Side-chain replacements in a minibinder against Thioredoxin-like 3-3

The starting design is an 82-residue minibinder that sets its helices against the target's C-terminal helix, while a long loop and strands reach across the neighbouring target loops. The target is Thioredoxin-like 3-3 from flowering plants (Mesangiospermae). All structures and outcomes here are computed predictions, and none is a measurement.

Target sequence: MEEGEAKKTGLEGTGLSLPGSSHGNLRSAGSDQQLKQMLDSLKSSKSPAVINYGASWCRVCSQILPPFCRFSNEFKNLTFIYADIDECPETTQNIRYTPTFHFYRDGEKVDEMLGTGEERLHDRLWLHS

Starting binder sequence: NRKLRILRRIKRVLGITPSAYLIRLIESIESEATLKEIERYLDERAARREERRKNRKPVEPPPEEYPVIEEDGDFTVKLKRQ

In silico complex, binder last:
Amino acid sequence: MEEGEAKKTGLEGTGLSLPGSSHGNLRSAGSDQQLKQMLDSLKSSKSPAVINYGASWCRVCSQILPPFCRFSNEFKNLTFIYADIDECPETTQNIRYTPTFHFYRDGEKVDEMLGTGEERLHDRLWLHS
Amino acid sequence: NRKLRILRRIKRVLGITPSAYLIRLIESIESEATLKEIERYLDERAARREERRKNRKPVEPPPEEYPVIEEDGDFTVKLKRQ
């Protein structure tokens, strides 16, 4: 149990409040080191994953973030990762648009989605699950 | 070819261009139940997309300082990166 103040939601640094326990396997990368470790882990474990690259100043990123968290409960076999491009500047240097979603399977990136779109995100999550 | 039609519908209905990975994924399916599930998903999604198109509200983009690109009611923000 958390220390009684706020449950970690995997979205720290985004400025969003989420329902306390309403997400599944969702993590937030707060630094380049953390993000690189998560990516290395996905490659070695070959765990299917989706990575949401966003920014706290990005209004449209904030609009898709609650559905992203809700989907982590629907697609429990996927690892959901949020990475703030300003907190992870080296590892995200090739991200040109926010939000950007990368889909990983078998240790390889197999798909990319640019922009908002709850149903578009669901379609790709379903397809890659 | 049923699988070819599924791949075309994935592009038409979902807006996902089939990658080499996706093509191999669909071609590897041998289960009739799995193919039917995919077709049902595509049918339901097509119906929901048509209904939402008729009732869609415009989504307001963020201010000009954050250059926004809109496609099909979706938005991205272009970054000032190299």
């Amino acid at each position: 149990m958390e220390e009684g103040e706020a449950k970690k939601t995997g979205l720290e640094g985004t400025g969003l409040s989420l329902p306390g326990s309403s997400h599944g396997n969702l993590r937030s990368a707060g630094s380049d080191q953390q993000l690189k470790q998560m990516l290395d882990s996905l490659k070695s474990s070959k765990s299917p994953a989706v990575i949401n690259y966003g920014a706290s100043w990005c209004r449209v990123c904030s609009q898709i973030l609650p559905p992203f968290c809700r989907f982590s409960n629907e697609f429990k076999n996927l690892t959901f990762i949020y990475a703030d491009i300003d907190e992870c500047p080296e590892t995200t240097q090739n991200i040109r648009y926010t939000p950007t979603f990368h889909f990983y399977r078998d240790g390889e990136k197999v798909d990319e989605m640019l922009g908002t779109g709850e149903e578009r995100l669901h379609d790709r999550l379903w397809l890659h699950s | 070819n049923r699988k070819l039609r599924i791949l075309r519908r994935i592009k038409r209905v979902l807006g996902i261009t089939p990658s080499a990975y996706l093509i191999r994924l669909i071609e590897s399916i041998e289960s009739e139940a799995t193919l039917k599930e995919i077709e049902r998903y595509l049918d339901e999604r097509a119906a929901r997309r048509e209904e939402r198109r008729k009732n869609r509200k415009p989504v307001e983009p963020p201010p000009e300082e954050y250059p926004v690109i809109e496609e099909d009611g979706d938005f991205t923000v272009k970054l000032k990166r190299q």

The binder's Ile10, Ile16 and Leu22 gather around target Leu127, and its Tyr21 lies against target Arg105, Val110 and His128. Binder Tyr41 hydrogen-bonds to target His122 and Asp123, while binder Arg45, Arg48 and Arg52 form salt bridges with target Glu119. Further along, binder Phe75, Val77 and Leu79 pair their backbones with target Thr116, Thr98 and Arg96. Each step makes replacements in the running best binder and is compared with it.

1. Does Y21M with K78L favour or disfavour binding? It is predicted to do neither, so the starting design remains the running best. Binder Met21 keeps target Val110 but gives up the tyrosine's contacts with Arg105 and His128. Binder Leu78 still touches target Tyr97 and adds Leu114 and Gly115 as the pose shifts. A loss at one site may offset a gain at the other.

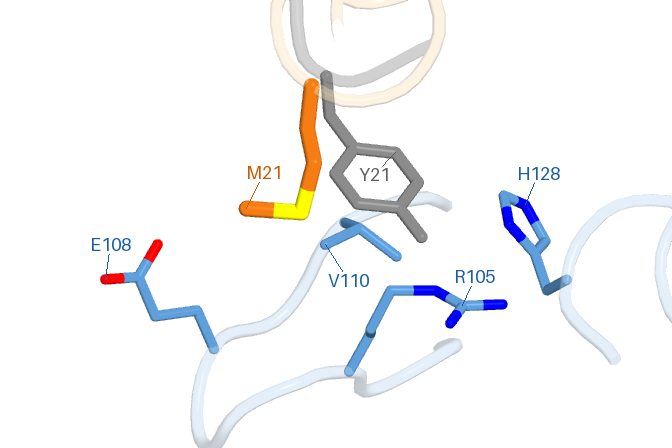
Y21M near target Arg105, Val110 and His128, with the old side chain gray, the new one orange and the target's residues blue. These views use one predicted model apiece and draw its polar contacts as dashes; some don't hold up in repeat predictions, and the text doesn't count them.

2. Is Y21W with P63Y a gain or a loss for binding? A predicted gain, and both are carried forward. In the binder's second helix, Trp21 loses target Arg105 but keeps Val110 and His128 and reaches Asp111 and Leu127 in a shifted pose. Binder Tyr63, in the long loop, has no lasting contact. The broader ring at position 21 is the likelier contributor, although the pair is not separated.

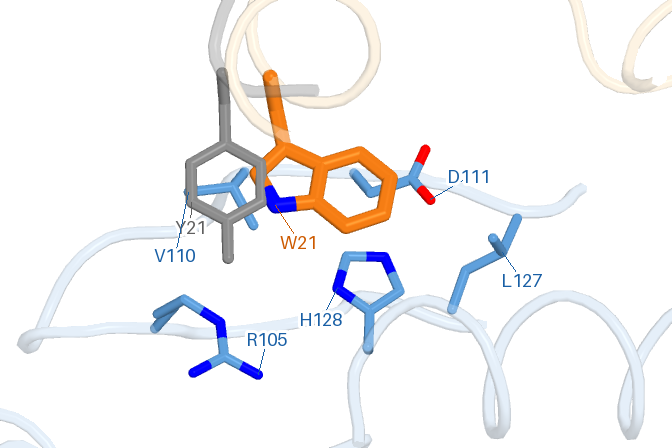
Y21W with target Arg105, Val110, Asp111, Leu127 and His128.

3. Can I16W and R45Y be made without losing binding? No, predicted binding drops sharply, and the running best stands. Beforehand, binder Ile16 touches target Arg124, and binder Arg45 forms salt bridges with target Glu119 and Asp123. The variant cannot be placed reliably, so lost charge pairing and crowding by tryptophan are only possible explanations.

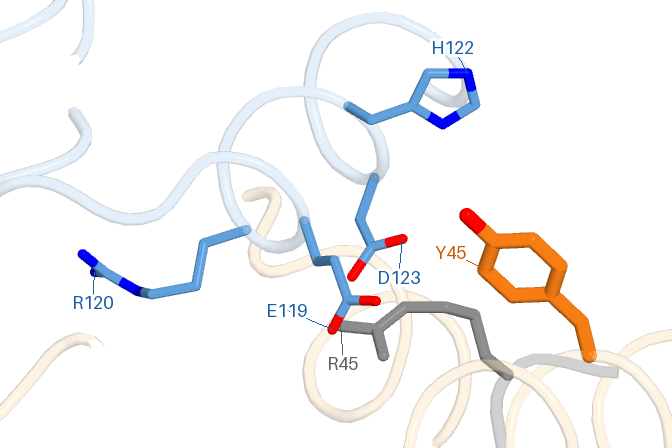
R45Y laid onto the earlier design's pose, near target Glu119, Arg120, His122 and Asp123.

4. Does I16E with W21S make a stronger binder, a weaker one or no change? A far weaker one in the prediction, and it is set aside. No dependable pose emerges. The pair puts a charge at the binder's hydrophobic position 16 and removes the ring covering target Val110, Leu127 and His128, which plausibly leaves too little nonpolar contact.

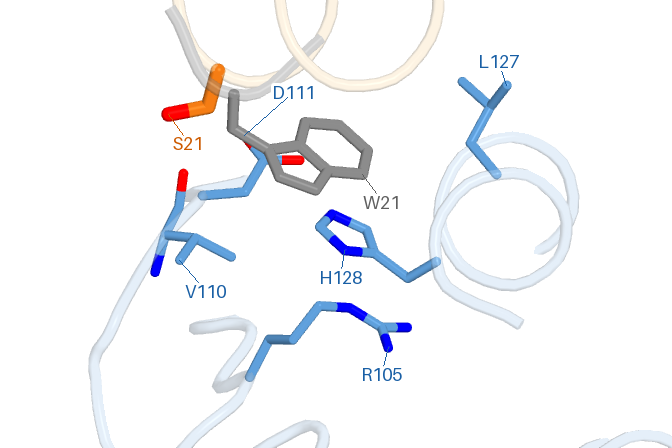
W21S laid onto the earlier design's pose, near target Val110, Asp111, Leu127 and His128.

5. How does predicted affinity respond to D74R with T76N? It falls, and neither is kept. In the binder's second strand, Thr76 hydrogen-bonds to target Arg120, whereas Asn76 finds no steady partner and the pose moves. Binder position 74 has no stable contact before or after, though an arginine there might be unwelcome near the target's Arg120.

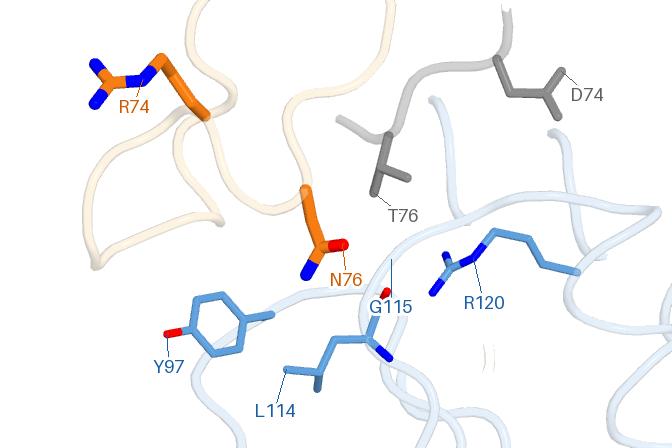
T76N and D74R, with the old binder laid onto the new pose, near target Tyr97, Leu114, Gly115 and Arg120.

6. Would I16V make a stronger or a weaker candidate? Weaker, by prediction, so the running best keeps isoleucine. The smaller loop residue retains target Arg124 and adds Leu127, but the pose shifts, and binder Leu22 leaves that same leucine as binder Leu14 meets it. This exchange of contacts does not clearly explain the decline.

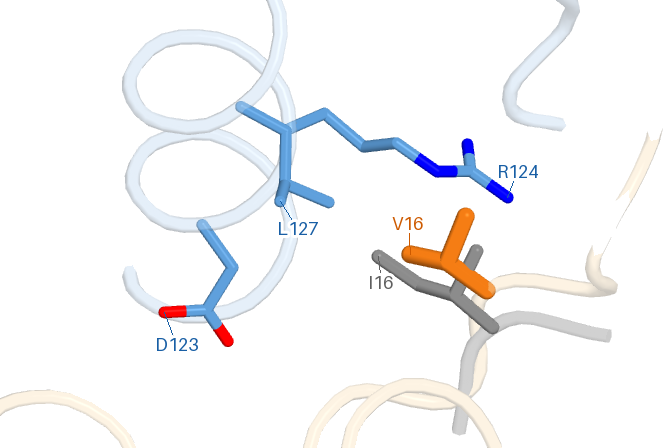
I16V with target Asp123, Arg124 and Leu127.

7. Is binding favoured or disfavoured by L25R with E65K? It is favoured in the prediction, and this becomes the running best. Binder Leu25 only grazes target Leu127, while Arg25 hydrogen-bonds to the backbone of target Leu127 and Ser129, despite the like charge of target Arg105 nearby. Binder Lys65 lies against target Trp57, where glutamate had no steady contact. The pose shifts, and binder Phe75 and Val77 regain their backbone pairing. Either replacement could contribute.

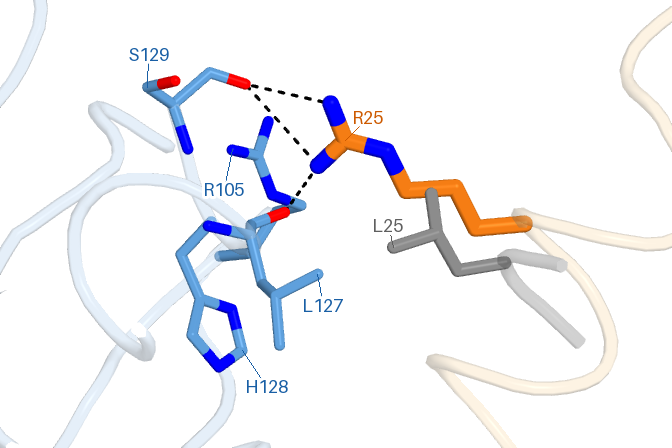
L25R with target Arg105, Leu127, His128 and Ser129.

8. Does W21S with F75Y amount to a gain or a loss? A loss in predicted binding, so it is dropped. Binder Ser21 hardly reaches the surface where tryptophan covered target Arg105, Val110 and His128. Binder Tyr75 loses the phenylalanine's contact with target Val60 and its backbone bonds to target Thr116, and the pose changes. Both regions suffer, so the blame cannot be assigned to one.

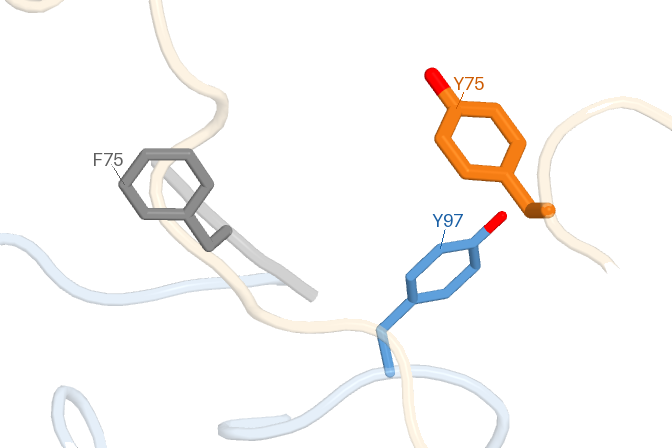
F75Y, with the old binder laid onto the new pose, near target Tyr97.

9. Can E64G and D74G go in without a cost to binding? No, binding is expected to drop, and neither is kept. Binder Glu64 rests against target Cys58 and Arg59 and hydrogen-bonds to the backbone of Arg59 and Val60. Binder Asp74 now forms a salt bridge with target Arg120. Glycine supplies none of these interactions and may also loosen the chain.

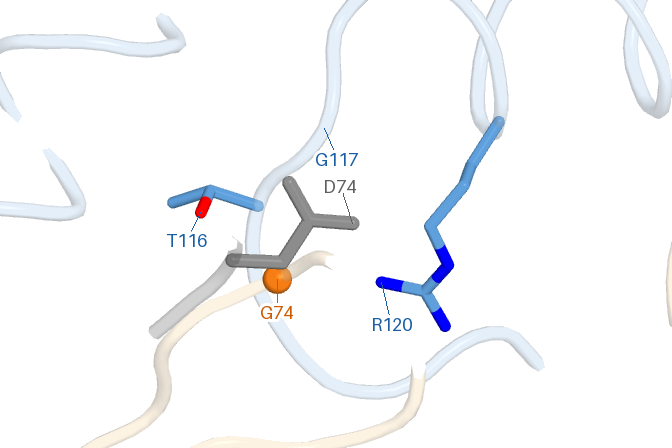
D74G with target Thr116, Gly117 and Arg120.

10. Where does D74Y with F75V belong: stronger, weaker or unchanged? Among the predicted weaker binders, leaving the running best in place. Binder Tyr74 touches target Thr116, Gly117 and Arg120 but cannot form the salt bridge. Binder Val75 preserves the contact with target Val60 and the backbone bonds to Thr116. The missing charge, the smaller side chain at 75, or both may be responsible.

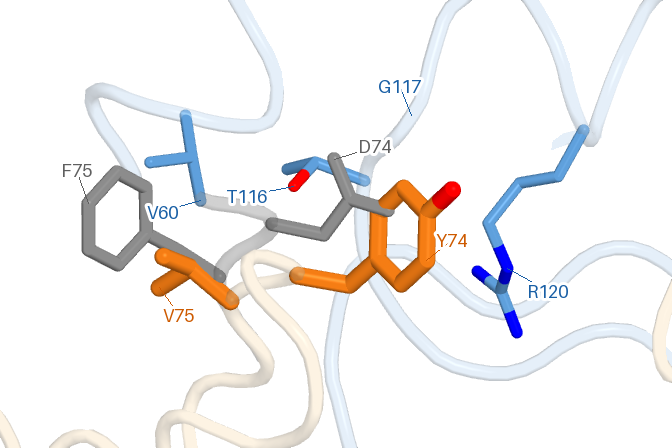
F75V and D74Y with target Val60, Thr116, Gly117 and Arg120.

11. What happens to predicted affinity with P62E and E64F? It falls, and the pair is discarded. The binder's Pro62 and Glu64 both meet target Arg59 and Val60, and neither replacement holds a lasting contact. The loop seems to lose its grip on the start of this target helix.

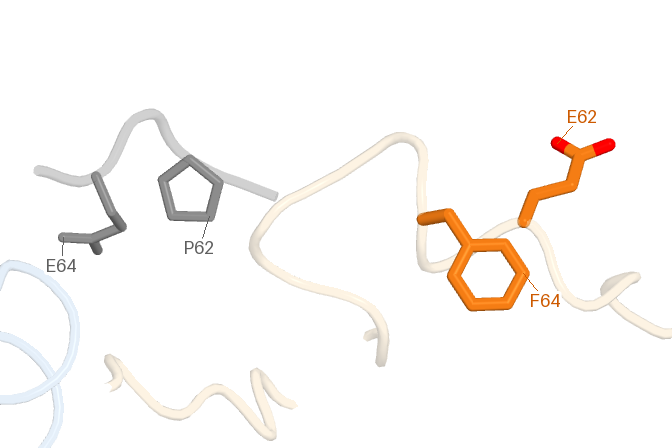
E64F and P62E, with the old binder laid onto the new pose and no target residue close enough to draw.

12. Is the R52H and K65F variant a stronger or a weaker candidate? Much weaker, as modelled, and it goes no further. In the binder's third helix, His52 only brushes target Glu119, where arginine made a salt bridge. Binder Phe65 loses the lysine's contact with target Trp57. The pose also shifts and binder Phe75 loses its backbone pairing, suggesting that the disruption spreads.

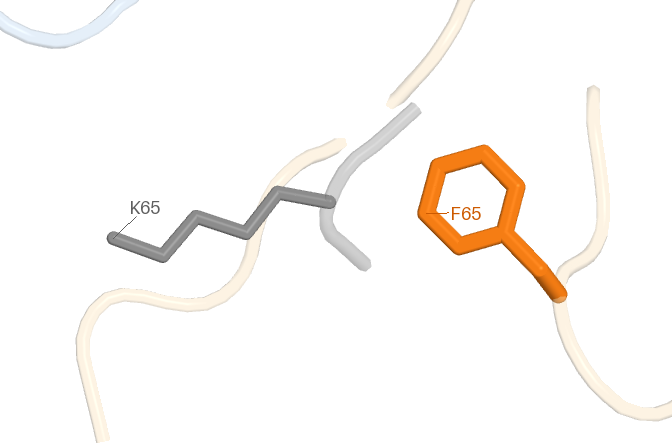
K65F, with the old binder laid onto the new pose and no target residue near enough to show.

13. Does Y41I with K78W favour or disfavour binding? It strongly disfavours predicted binding and is not kept. Binder Ile41 still touches target Trp126 but, lacking the ring and hydroxyl, loses the packing and hydrogen bonds with His122 and Asp123. Binder Trp78 only skims target Tyr97, on which lysine rested, and the pose moves. Leucine at 78 appears tolerated in step 1, but bulkier tryptophan could share the blame.

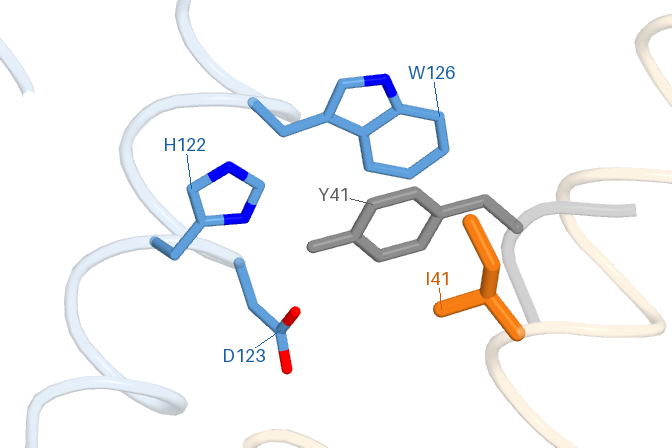
Y41I with target His122, Asp123 and Trp126.

14. Is E64F alone a gain or a loss for binding? A predicted loss, so binder Glu64 stays. Phenylalanine scarcely meets target Arg59 and Val60 and cannot hydrogen-bond to their backbone. A carboxylate probably suits the exposed backbone amides at the start of a helix, which also fits steps 9 and 11.

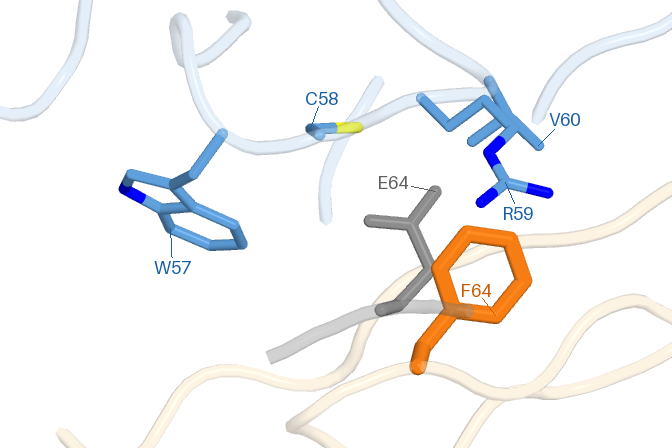
E64F with target Trp57, Cys58, Arg59 and Val60.

15. Can K65Q be made without giving up binding? No, computed binding drops, and lysine stays. Binder Gln65 has no steady hold on target Trp57, and binder Val77 loses that ring too. A long, positive side chain may suit the aromatic face, since glutamate and phenylalanine also fail to engage it.

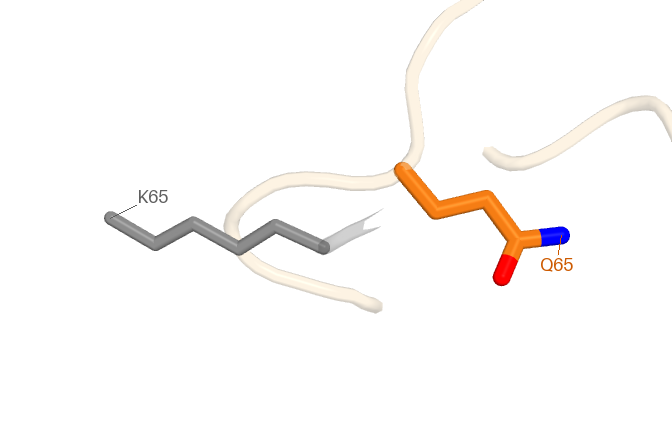
K65Q, with the old binder laid onto the new pose and no target residue within drawing range.

16. Does R25K with Y63P count as stronger, weaker or unchanged? As a predicted stronger binder, and it becomes the running best. Binder Lys25 keeps the hydrogen bonds to the backbone of target Leu127 and Ser129, without the close approach to target Arg105. The binder's restored Pro63, like the tyrosine, only grazes target Arg59. Reduced repulsion is a plausible reason, though proline may also steady the loop.

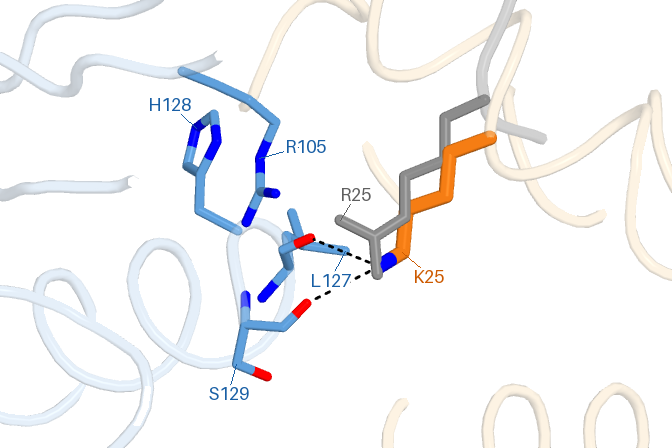
R25K with target Arg105, Leu127, His128 and Ser129.

17. How does predicted affinity change with R45H and K78M? It falls steeply, and the running best stands. Binder His45, shorter and mostly uncharged, loses the salt bridges to target Glu119 and Asp123. Binder Met78 keeps target Tyr97, though its neighbour Leu79 loses some packing. The lost salt bridges are the likelier cause, consistent with step 3, but neither step isolates position 45.

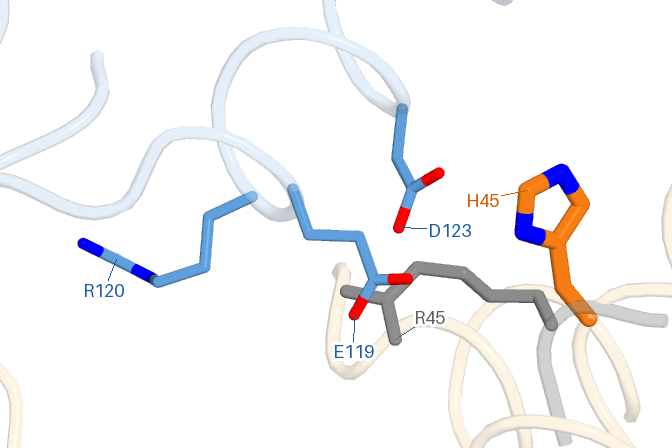
R45H with target Glu119, Arg120 and Asp123.

18. Would I16V make the present running best a stronger or a weaker candidate? Stronger, by prediction, and it is kept. Binder Val16 again retains target Arg124 and, along with binder Leu14, gains target Leu127. Unlike in step 6, the pose holds and binder Leu22 keeps its contact. The binder's Gly15 backbone also bonds to target Arg124, and its Ser19 meets target Val110. Valine's value apparently depends on the rest of the binder, which now differs at positions 25, 63 and 65.

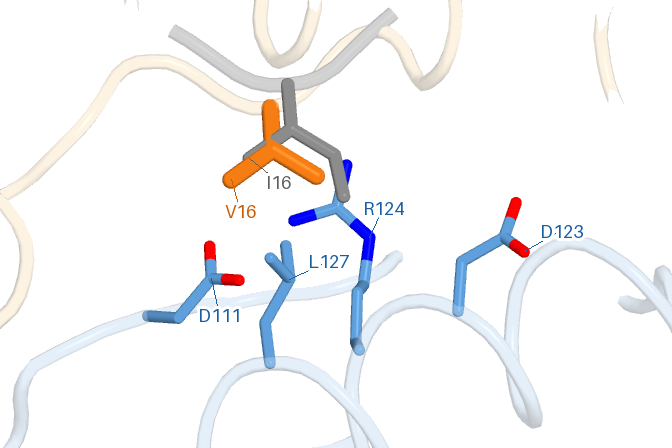
I16V with target Asp111, Asp123, Arg124 and Leu127.

The overall best is the design from step 18, which differs from the start by I16V, Y21W, L25K and E65K. It ranks far above the starting design, and its interface is predicted with confidence.

Final binder sequence: NRKLRILRRIKRVLGVTPSAWLIRKIESIESEATLKEIERYLDERAARREERRKNRKPVEPPPEKYPVIEEDGDFTVKLKRQ

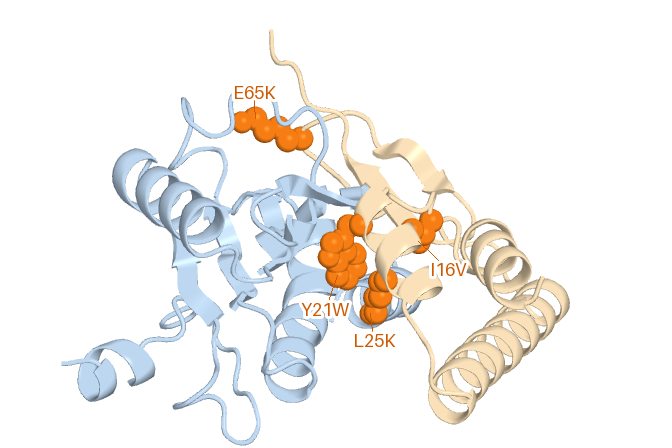
The whole final complex, with the target pale blue, the binder pale orange and the side chains that differ from the start as orange spheres.

Along the target's C-terminal helix, the predictions favour binder arginines at 45, 48 and 52 facing the acidic patch of target Glu119 and Asp123, and a binder tyrosine at 41 that both packs and hydrogen-bonds. Target Leu127 is best matched by aliphatic side chains at binder positions 10, 14, 16 and 22, with valine at 16 preferred only in the later background. At the helix end, the favoured binder has a broad tryptophan at 21 and a lysine at 25 that reaches the target backbone while staying clear of target Arg105.

Across the rest of the site, the predictions favour binder Glu64 at the backbone of target Arg59 and Val60, and binder Lys65 against target Trp57, each supported by a single replacement. Paired replacements also point to keeping binder Asp74 near target Arg120 and binder Phe75 against target Val60, with backbone pairing through binder positions 75, 77 and 79 intact. The predictions argue against shrinking binder position 21 to serine, removing the salt bridges, or trading well-placed polar side chains for aromatic bulk.